Researcher: The target is a Crp/Fnr family transcriptional regulator from Geminicoccus: MADEGALPVTVAQLAQARLFQNLPPAALESLGSHCTCLDHGPGEAIVGPSDDTPPCVFLILKGQVEILQDDGPAGLVRVGQTSQGGLVGEFTAIDGVRGGCTVRAVSVTRCISIPRSVFRNLIEQHPIVALRLLHDMVSVIRRLNNRVASLQGAHAEFERIRRDLFRYMV

The starting design is a three-helix minibinder: GLVDLLLRFIRILIRIYRRQKSILKKLIASGKSFKEVLKQFKKEAKKALEEFIKAIKKTDYKGLAEKIRKEIFSAL

Predicted structure:
Amino acid sequence: MADEGALPVTVAQLAQARLFQNLPPAALESLGSHCTCLDHGPGEAIVGPSDDTPPCVFLILKGQVEILQDDGPAGLVRVGQTSQGGLVGEFTAIDGVRGGCTVRAVSVTRCISIPRSVFRNLIEQHPIVALRLLHDMVSVIRRLNNRVASLQGAHAEFERIRRDLFRYMV
Amino acid sequence: GLVDLLLRFIRILIRIYRRQKSILKKLIASGKSFKEVLKQFKKEAKKALEEFIKAIKKTDYKGLAEKIRKEIFSAL
């Protein structure tokens, strides 16, 4: 649906992704020839959770997207978000594991759809992309661990204060 | 080769990330005490790190693997 009438994908657009920076222009031209540029309005799904099509990696050129996961009774819960220069779906493209997530535009969004096979072939031809992805994965894990450490301190502090105040007010 | 090794490391790191993120989600939604959920999160993080350490011991690219291991340890 959204990929019909898609705009031509340019080297400059692809170079917005940190993973693709400084790749030879010919490599980015080849990559772009297999990609589709798509536009989405606020609230539109870019990827649905039960999408049967082969997975794609999406590069955000403009706007903001959110990643949502069905949490049962709580409904859809935002588990991530990204904007210009960000990639979505690269983990599924690598490990083949669909998370059942919805990717939805928060604002007017332009993105590039990169088929999984095209993305994996790029890595095979240019190992520097894999090295950059490794660095990003280490950073993501480090940030997650740091966030949990921050929550531990803040949560324990609030629990202690709440318990003490309750005792003194009774 | 090199690409195959890099992809194997990436897959292990993605698995670690997905597991730890799932644990954090449970922390937010859990009816268990905050301390119990955090104890479990730390235990699972330690298991994940041991899994990664085991993988790097079997690699021909020990310099790269050691750099990645140090980055993860500095976060823990």

How does it sit?

Modeller: The binder's first helix lays Leu6, Phe9, Ile10, Leu13, Ile14 and Tyr17 along a hydrophobic target surface that includes Phe91, Leu134, Met137 and Ile141. Its second helix reaches target Val148, and its third Val138. All structures and binding changes here are computed, with no measurement to confirm them.

Researcher: Binder Arg11 sits near the like-charged target Arg120, while Gln20, Lys21 and Ala75 only graze the target. How is binding affected by R11E, Q20A, K21M and A75Q?

Modeller: Very negatively, the predictions say. The variant finds no reliable placement, so contacts cannot show which edit is responsible.

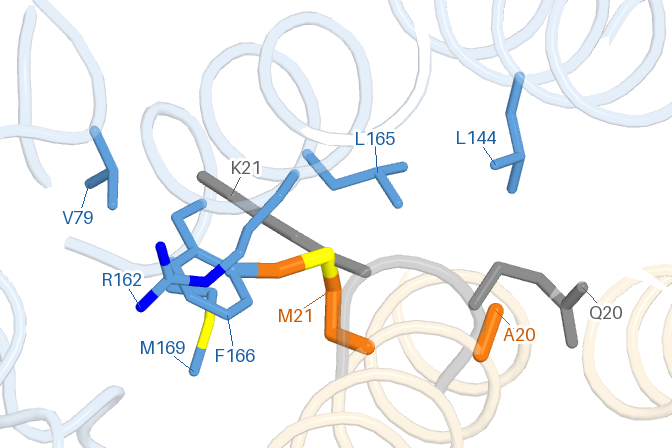
K21M and Q20A near target Leu144 and Leu165, with old side chains gray, new ones orange and target residues blue. In every panel, a dashed line is a polar contact in that particular model; the discussion ignores those that don't recur across predictions.

Researcher: Leu6 rests on target Ala130 and Leu131, and Ile10 on Ile94, Ala130, Leu133 and Leu134. Tell me whether L6Y with I10F binds better or worse.

Modeller: Far worse, as modelled, with no dependable pose. Two aromatic rings may crowd a patch that accommodates smaller aliphatic side chains.

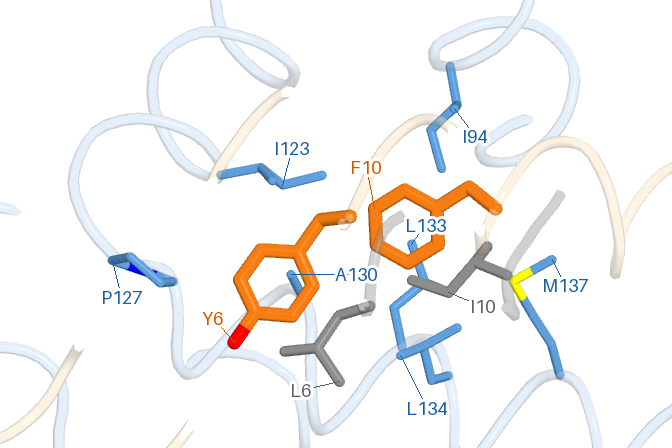
I10F and L6Y near target Ala130, Leu133 and Leu134.

Researcher: What does I10F do to binding alongside K21N, F34L and L64I? Phe34 contacts target Leu151 and Gln152; Lys21 and Leu64 make glancing contacts.

Modeller: It weakens predicted binding greatly, and the pose is uncertain. Crowding at position 10 is again plausible, though the other edits could contribute.

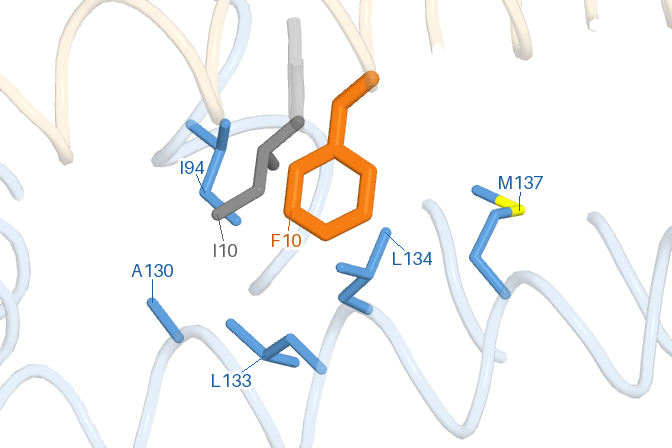
I10F near target Ile94, Leu133 and Leu134.

Researcher: Leu13 covers target Leu134, Met137 and Ile141, and Ile14 covers Phe91, Ile94 and Met137. True or false: with L13A and I14V, the binder no longer binds as well.

Modeller: True, it is predicted to bind less well, with no settled position. Both edits shorten side chains, probably leaving the hydrophobic centre underfilled.

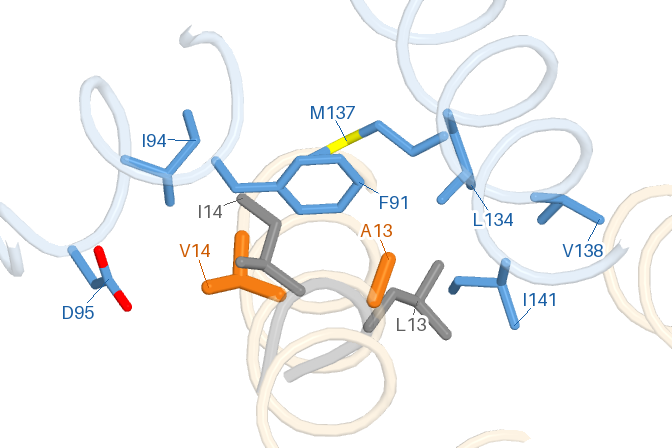
I14V and L13A near target Phe91, Met137 and Ile141.

Researcher: Would I10L and L76I help or hurt? Ile10 lies against target Leu133 and Leu134, and Leu76 brushes Asn145.

Modeller: Hurt, by prediction. Both edits merely move a branch in the side chain, and without a trustworthy pose the loss is unexplained.

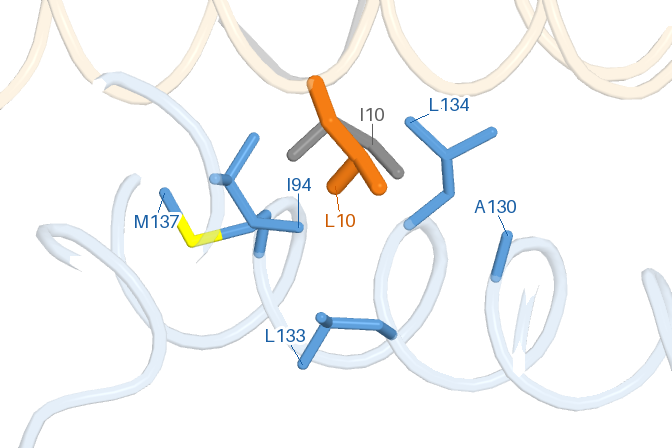
I10L near target Ala130, Leu133 and Leu134.

Researcher: Tyr17 spans target Phe91, Met137, Val140, Ile141 and Leu144. Leu6, Ile14 and Ile68 also meet hydrophobic target residues. How is binding affected by L6R, I14L, Y17I and I68V?

Modeller: Very negatively in the model, which cannot place the variant firmly. Putting a charge beside target Leu131 and removing a broad ring could each be costly.

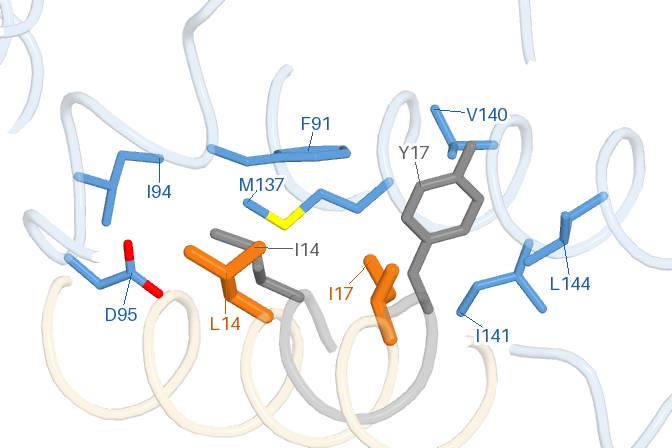
Y17I and I14L near target Phe91, Met137 and Val140.

Researcher: Leu6 sits on target Ala130 and Leu131, and Ala75 skims Arg142 and Asn146. Tell me whether L6F with A75Q binds better or worse.

Modeller: Worse, as computed, and the placement is unclear. Either position may lack room for a larger side chain.

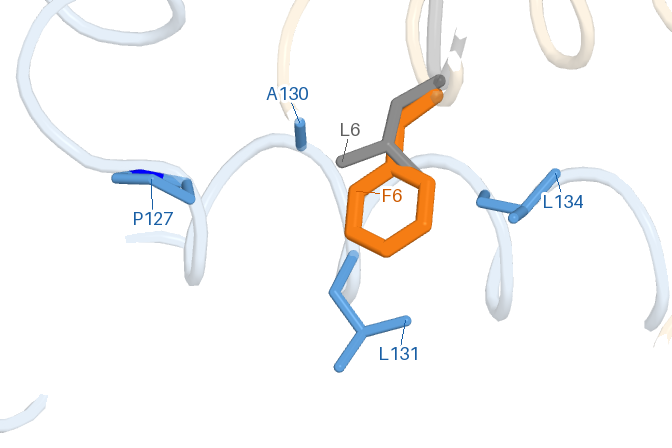
L6F near target Ala130 and Leu131.

Researcher: What do L7V, F9H, K21E and L64I do to binding? Phe9 leans on target Leu134, and the others make only light contact.

Modeller: They weaken predicted binding sharply, leaving no convincing pose. Polar histidine may suit Leu134 poorly, but that is inference. The starting design remains the best design so far.

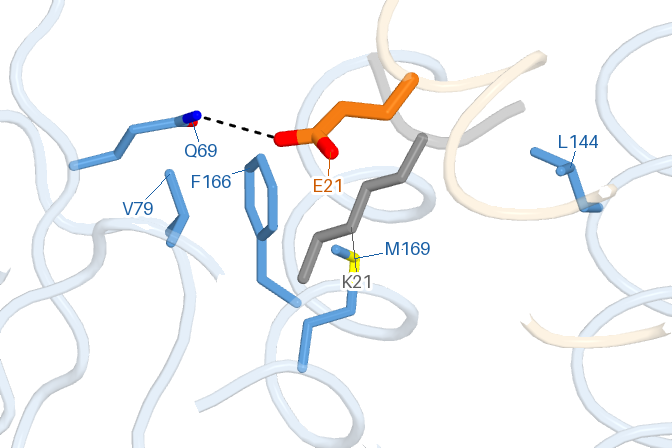
K21E near target Gln69, Val79 and Leu144.

Researcher: Arg11 still faces target Arg120, while Leu27 and Ala45 have no lasting target contact. True or false: with R11E, L27A and A45V, the binder no longer binds as well.

Modeller: False; it is predicted to bind better, and all three edits carry forward. Glu11 forms a salt bridge with target Arg120 and touches Ile94 and Asp95. Val45 reaches target Ile141, while Ala27 stays clear. Turning repulsion into attraction and adding hydrophobic contact probably help, although R11E did not ensure a gain with its earlier partners.

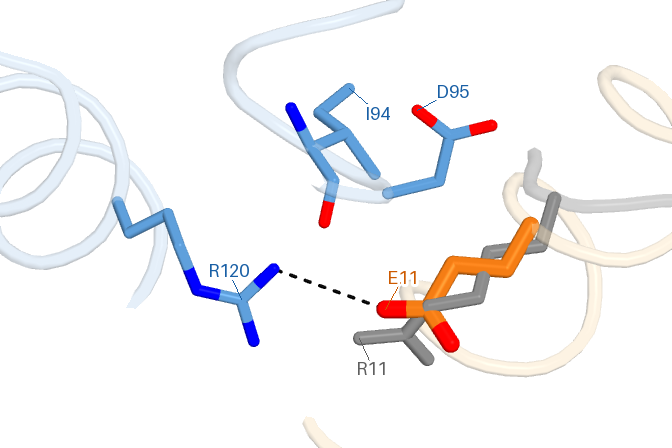
R11E near target Ile94, Asp95 and Arg120.

Researcher: In this design, Gln20 contacts target Leu165, and Leu38 contacts Leu144 and Val148. Would Q20A and L38R help or hurt?

Modeller: Help greatly, by prediction, so both are kept. Arg38 hydrogen-bonds to target Asn145 and lies across Val148 and Ala149, while Ala20 just grazes Leu144. Arginine's hydrocarbon stem and polar tip seem suited to this mixed surface, though neither edit appears alone.

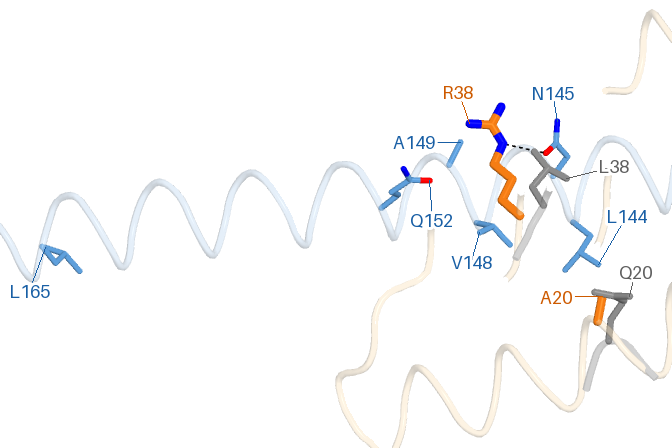
L38R and Q20A near target Leu144, Asn145 and Val148.

Researcher: Glu11 now rests against target Asp95, and Glu71 brushes His135, Val138 and Arg142. How is binding affected by E11L and E71P?

Modeller: Negatively, in the prediction. Leu11 still touches target Asp95 and Pro71 meets Val138, but binder Ser74 loses its hydrogen bond to Arg142. Proline may distort the third helix, and leucine offers no charge to complement target Arg120.

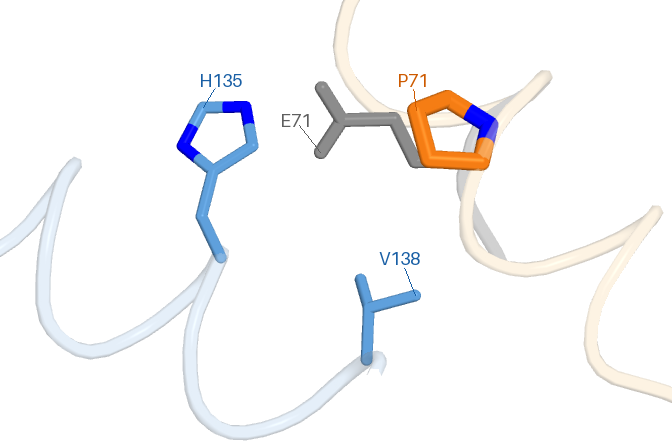
E71P near target His135 and Val138.

Researcher: Leu49 has no stable target contact, Ile72 skims target Val138, and Ala75 touches Arg142 while its backbone hydrogen-bonds to Asn145. Tell me whether L49F, I72Y and A75Q leave binding better or worse than in the best design so far.

Modeller: Far worse, as modelled. Both rings merely graze target Val138. Gln75 hydrogen-bonds to Arg142, but binder Arg38, Ala75 and Leu76 lose their bonds to Asn145, and Ser74 its bond to Arg142. Added bulk probably disturbs this polar network.

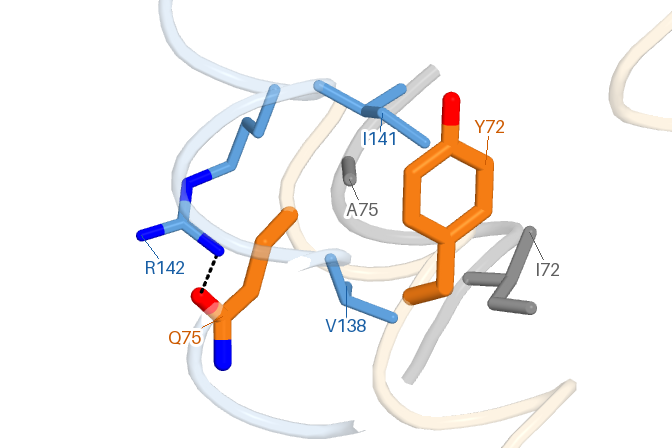
A75Q and I72Y near target Val138 and Arg142, with the old binder laid onto the new pose.

Researcher: Asp4 makes no persistent contact, Ile10 meets target Leu133 and Leu134, Lys21 meets Leu144, and Ile28 meets Leu151. What do D4R, I10L, K21M and I28A do to binding?

Modeller: They strengthen predicted binding, and all four carry forward. Leu10 also reaches target Ala130, Met21 settles against Phe158, Ile161 and Met169, and Ala28 meets Phe158. Arg4 stays free. Binder Tyr17 gains a hydrogen bond to the backbone of target Tyr168. Engaging the target's hydrophobic C-terminal stretch may explain the gain. I10L and K21M both appeared in weaker variants, so context seems to matter.

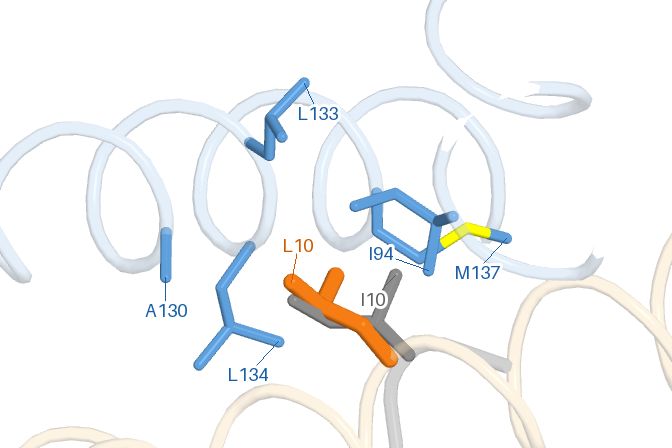
I10L near target Ala130, Leu133 and Leu134.

Researcher: Arg18 forms a salt bridge with target Asp95 and hydrogen-bonds to the Val97 backbone. Leu6 contacts Ala130 and Leu131, and Ala20 grazes Leu144. True or false: with L6F, R18L and A20K, the binder no longer binds as well.

Modeller: True, predicted binding falls steeply and the pose becomes doubtful. Leucine cannot make either of Arg18's polar bonds, and a ring at position 6 is again suspect.

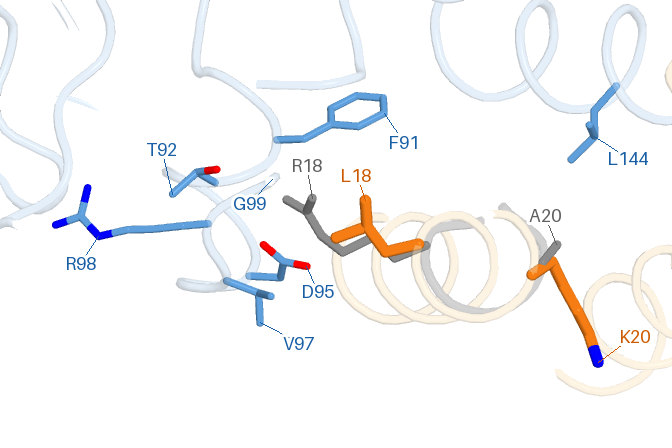
R18L and A20K near target Asp95, Val97 and Leu144, with the variant laid onto the earlier design's pose.

Researcher: Val3 covers target Ile123, Glu124 and Pro127, Phe9 touches Leu134, and Ala28 touches Phe158. Would V3G, F9W and A28V help or hurt?

Modeller: Hurt badly, by prediction. Gly3 hardly reaches those target residues, Trp9 keeps Leu134, and Val28 adds Glu159. Binder Tyr17 loses target Phe91 and its bond to Tyr168. Glycine may loosen the helix's start, while the larger side chains could shift its seating.

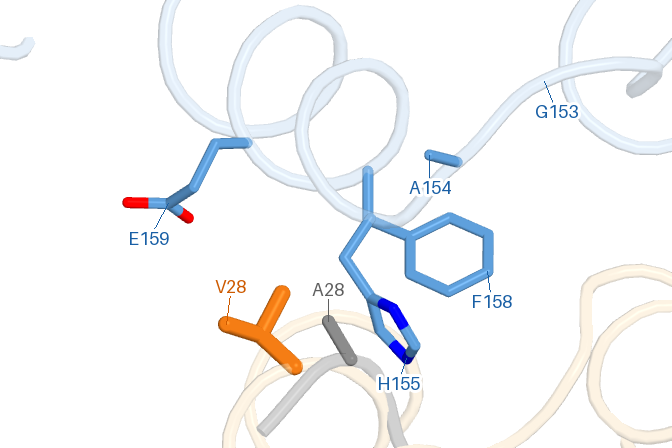
A28V near target Phe158 and Glu159.

Researcher: Arg15 hydrogen-bonds to the backbone of target Asp95, and Tyr17 contacts Phe91, Met137, Val140 and Tyr168. Phe9 meets Leu134 and Ile72 brushes Val138. How is binding affected by F9Y, R15K, Y17V and I72M?

Modeller: Negatively, as computed. Tyr9 keeps target Leu134 and Met72 reaches Ile141, but Lys15 holds no contact, and Val17 touches only Val140 and Met169. Lost backbone hydrogen bonds and ring packing probably outweigh the additions.

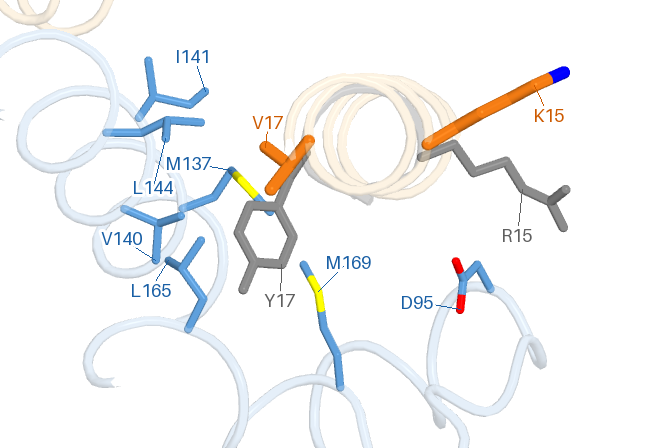
Y17V and R15K near target Asp95, Met137 and Val140.

Researcher: Leu13 rests on target Met137, Arg18 holds Asp95 and Val97, and Ser33 skims Gln152 and Gly153. Tell me whether L13F, R18I and S33Y leave binding better or worse.

Modeller: Far worse, by prediction, with no reliable pose. Isoleucine, like leucine, gives up Arg18's salt bridge, and Phe13 may crowd the centre.

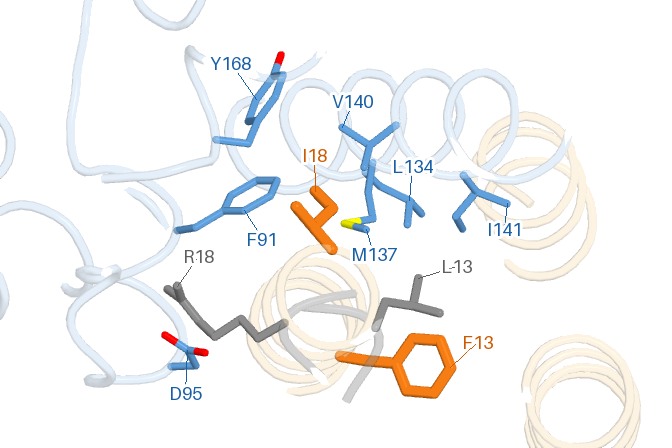
R18I and L13F near target Asp95 and Met137, with the variant laid onto the earlier design's pose.

Researcher: Which design is best overall?

Modeller: The one carrying D4R, I10L, R11E, Q20A, K21M, L27A, I28A, L38R and A45V. It has a confidently modelled interface and is predicted to bind far better than the start: GLVRLLLRFLEILIRIYRRAMSILKKAAASGKSFKEVRKQFKKEVKKALEEFIKAIKKTDYKGLAEKIRKEIFSAL

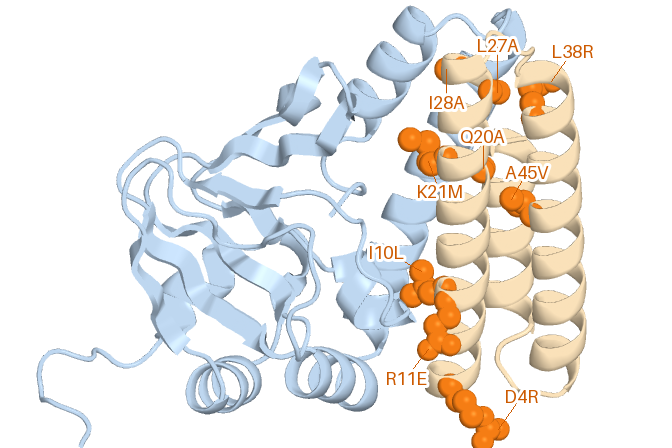
The final complex, with the target pale blue, the binder pale orange and side chains that differ from the start as orange spheres.

Researcher: What does this target want from a binder?

Modeller: The predictions favor aliphatic side chains at binder positions 3, 6, 10, 13 and 14, with Phe9 and Tyr17, along the target's hydrophobic surface. Val45 adds contact with target Ile141, while Met21, Ala28 and Phe34 gather around Phe158. At the edges, they favor binder Glu11 opposite target Arg120, Arg15 and Arg18 at Asp95, and Arg38 at Asn145, with a small residue at binder position 75.

They disfavor rings at binder positions 6, 10 and 13, trimming the side chains at 3, 13, 14 or 17, hydrophobic replacements for Arg18, and proline or added bulk in the third helix. Every variant combines edits, so each preference for a single position remains an inference.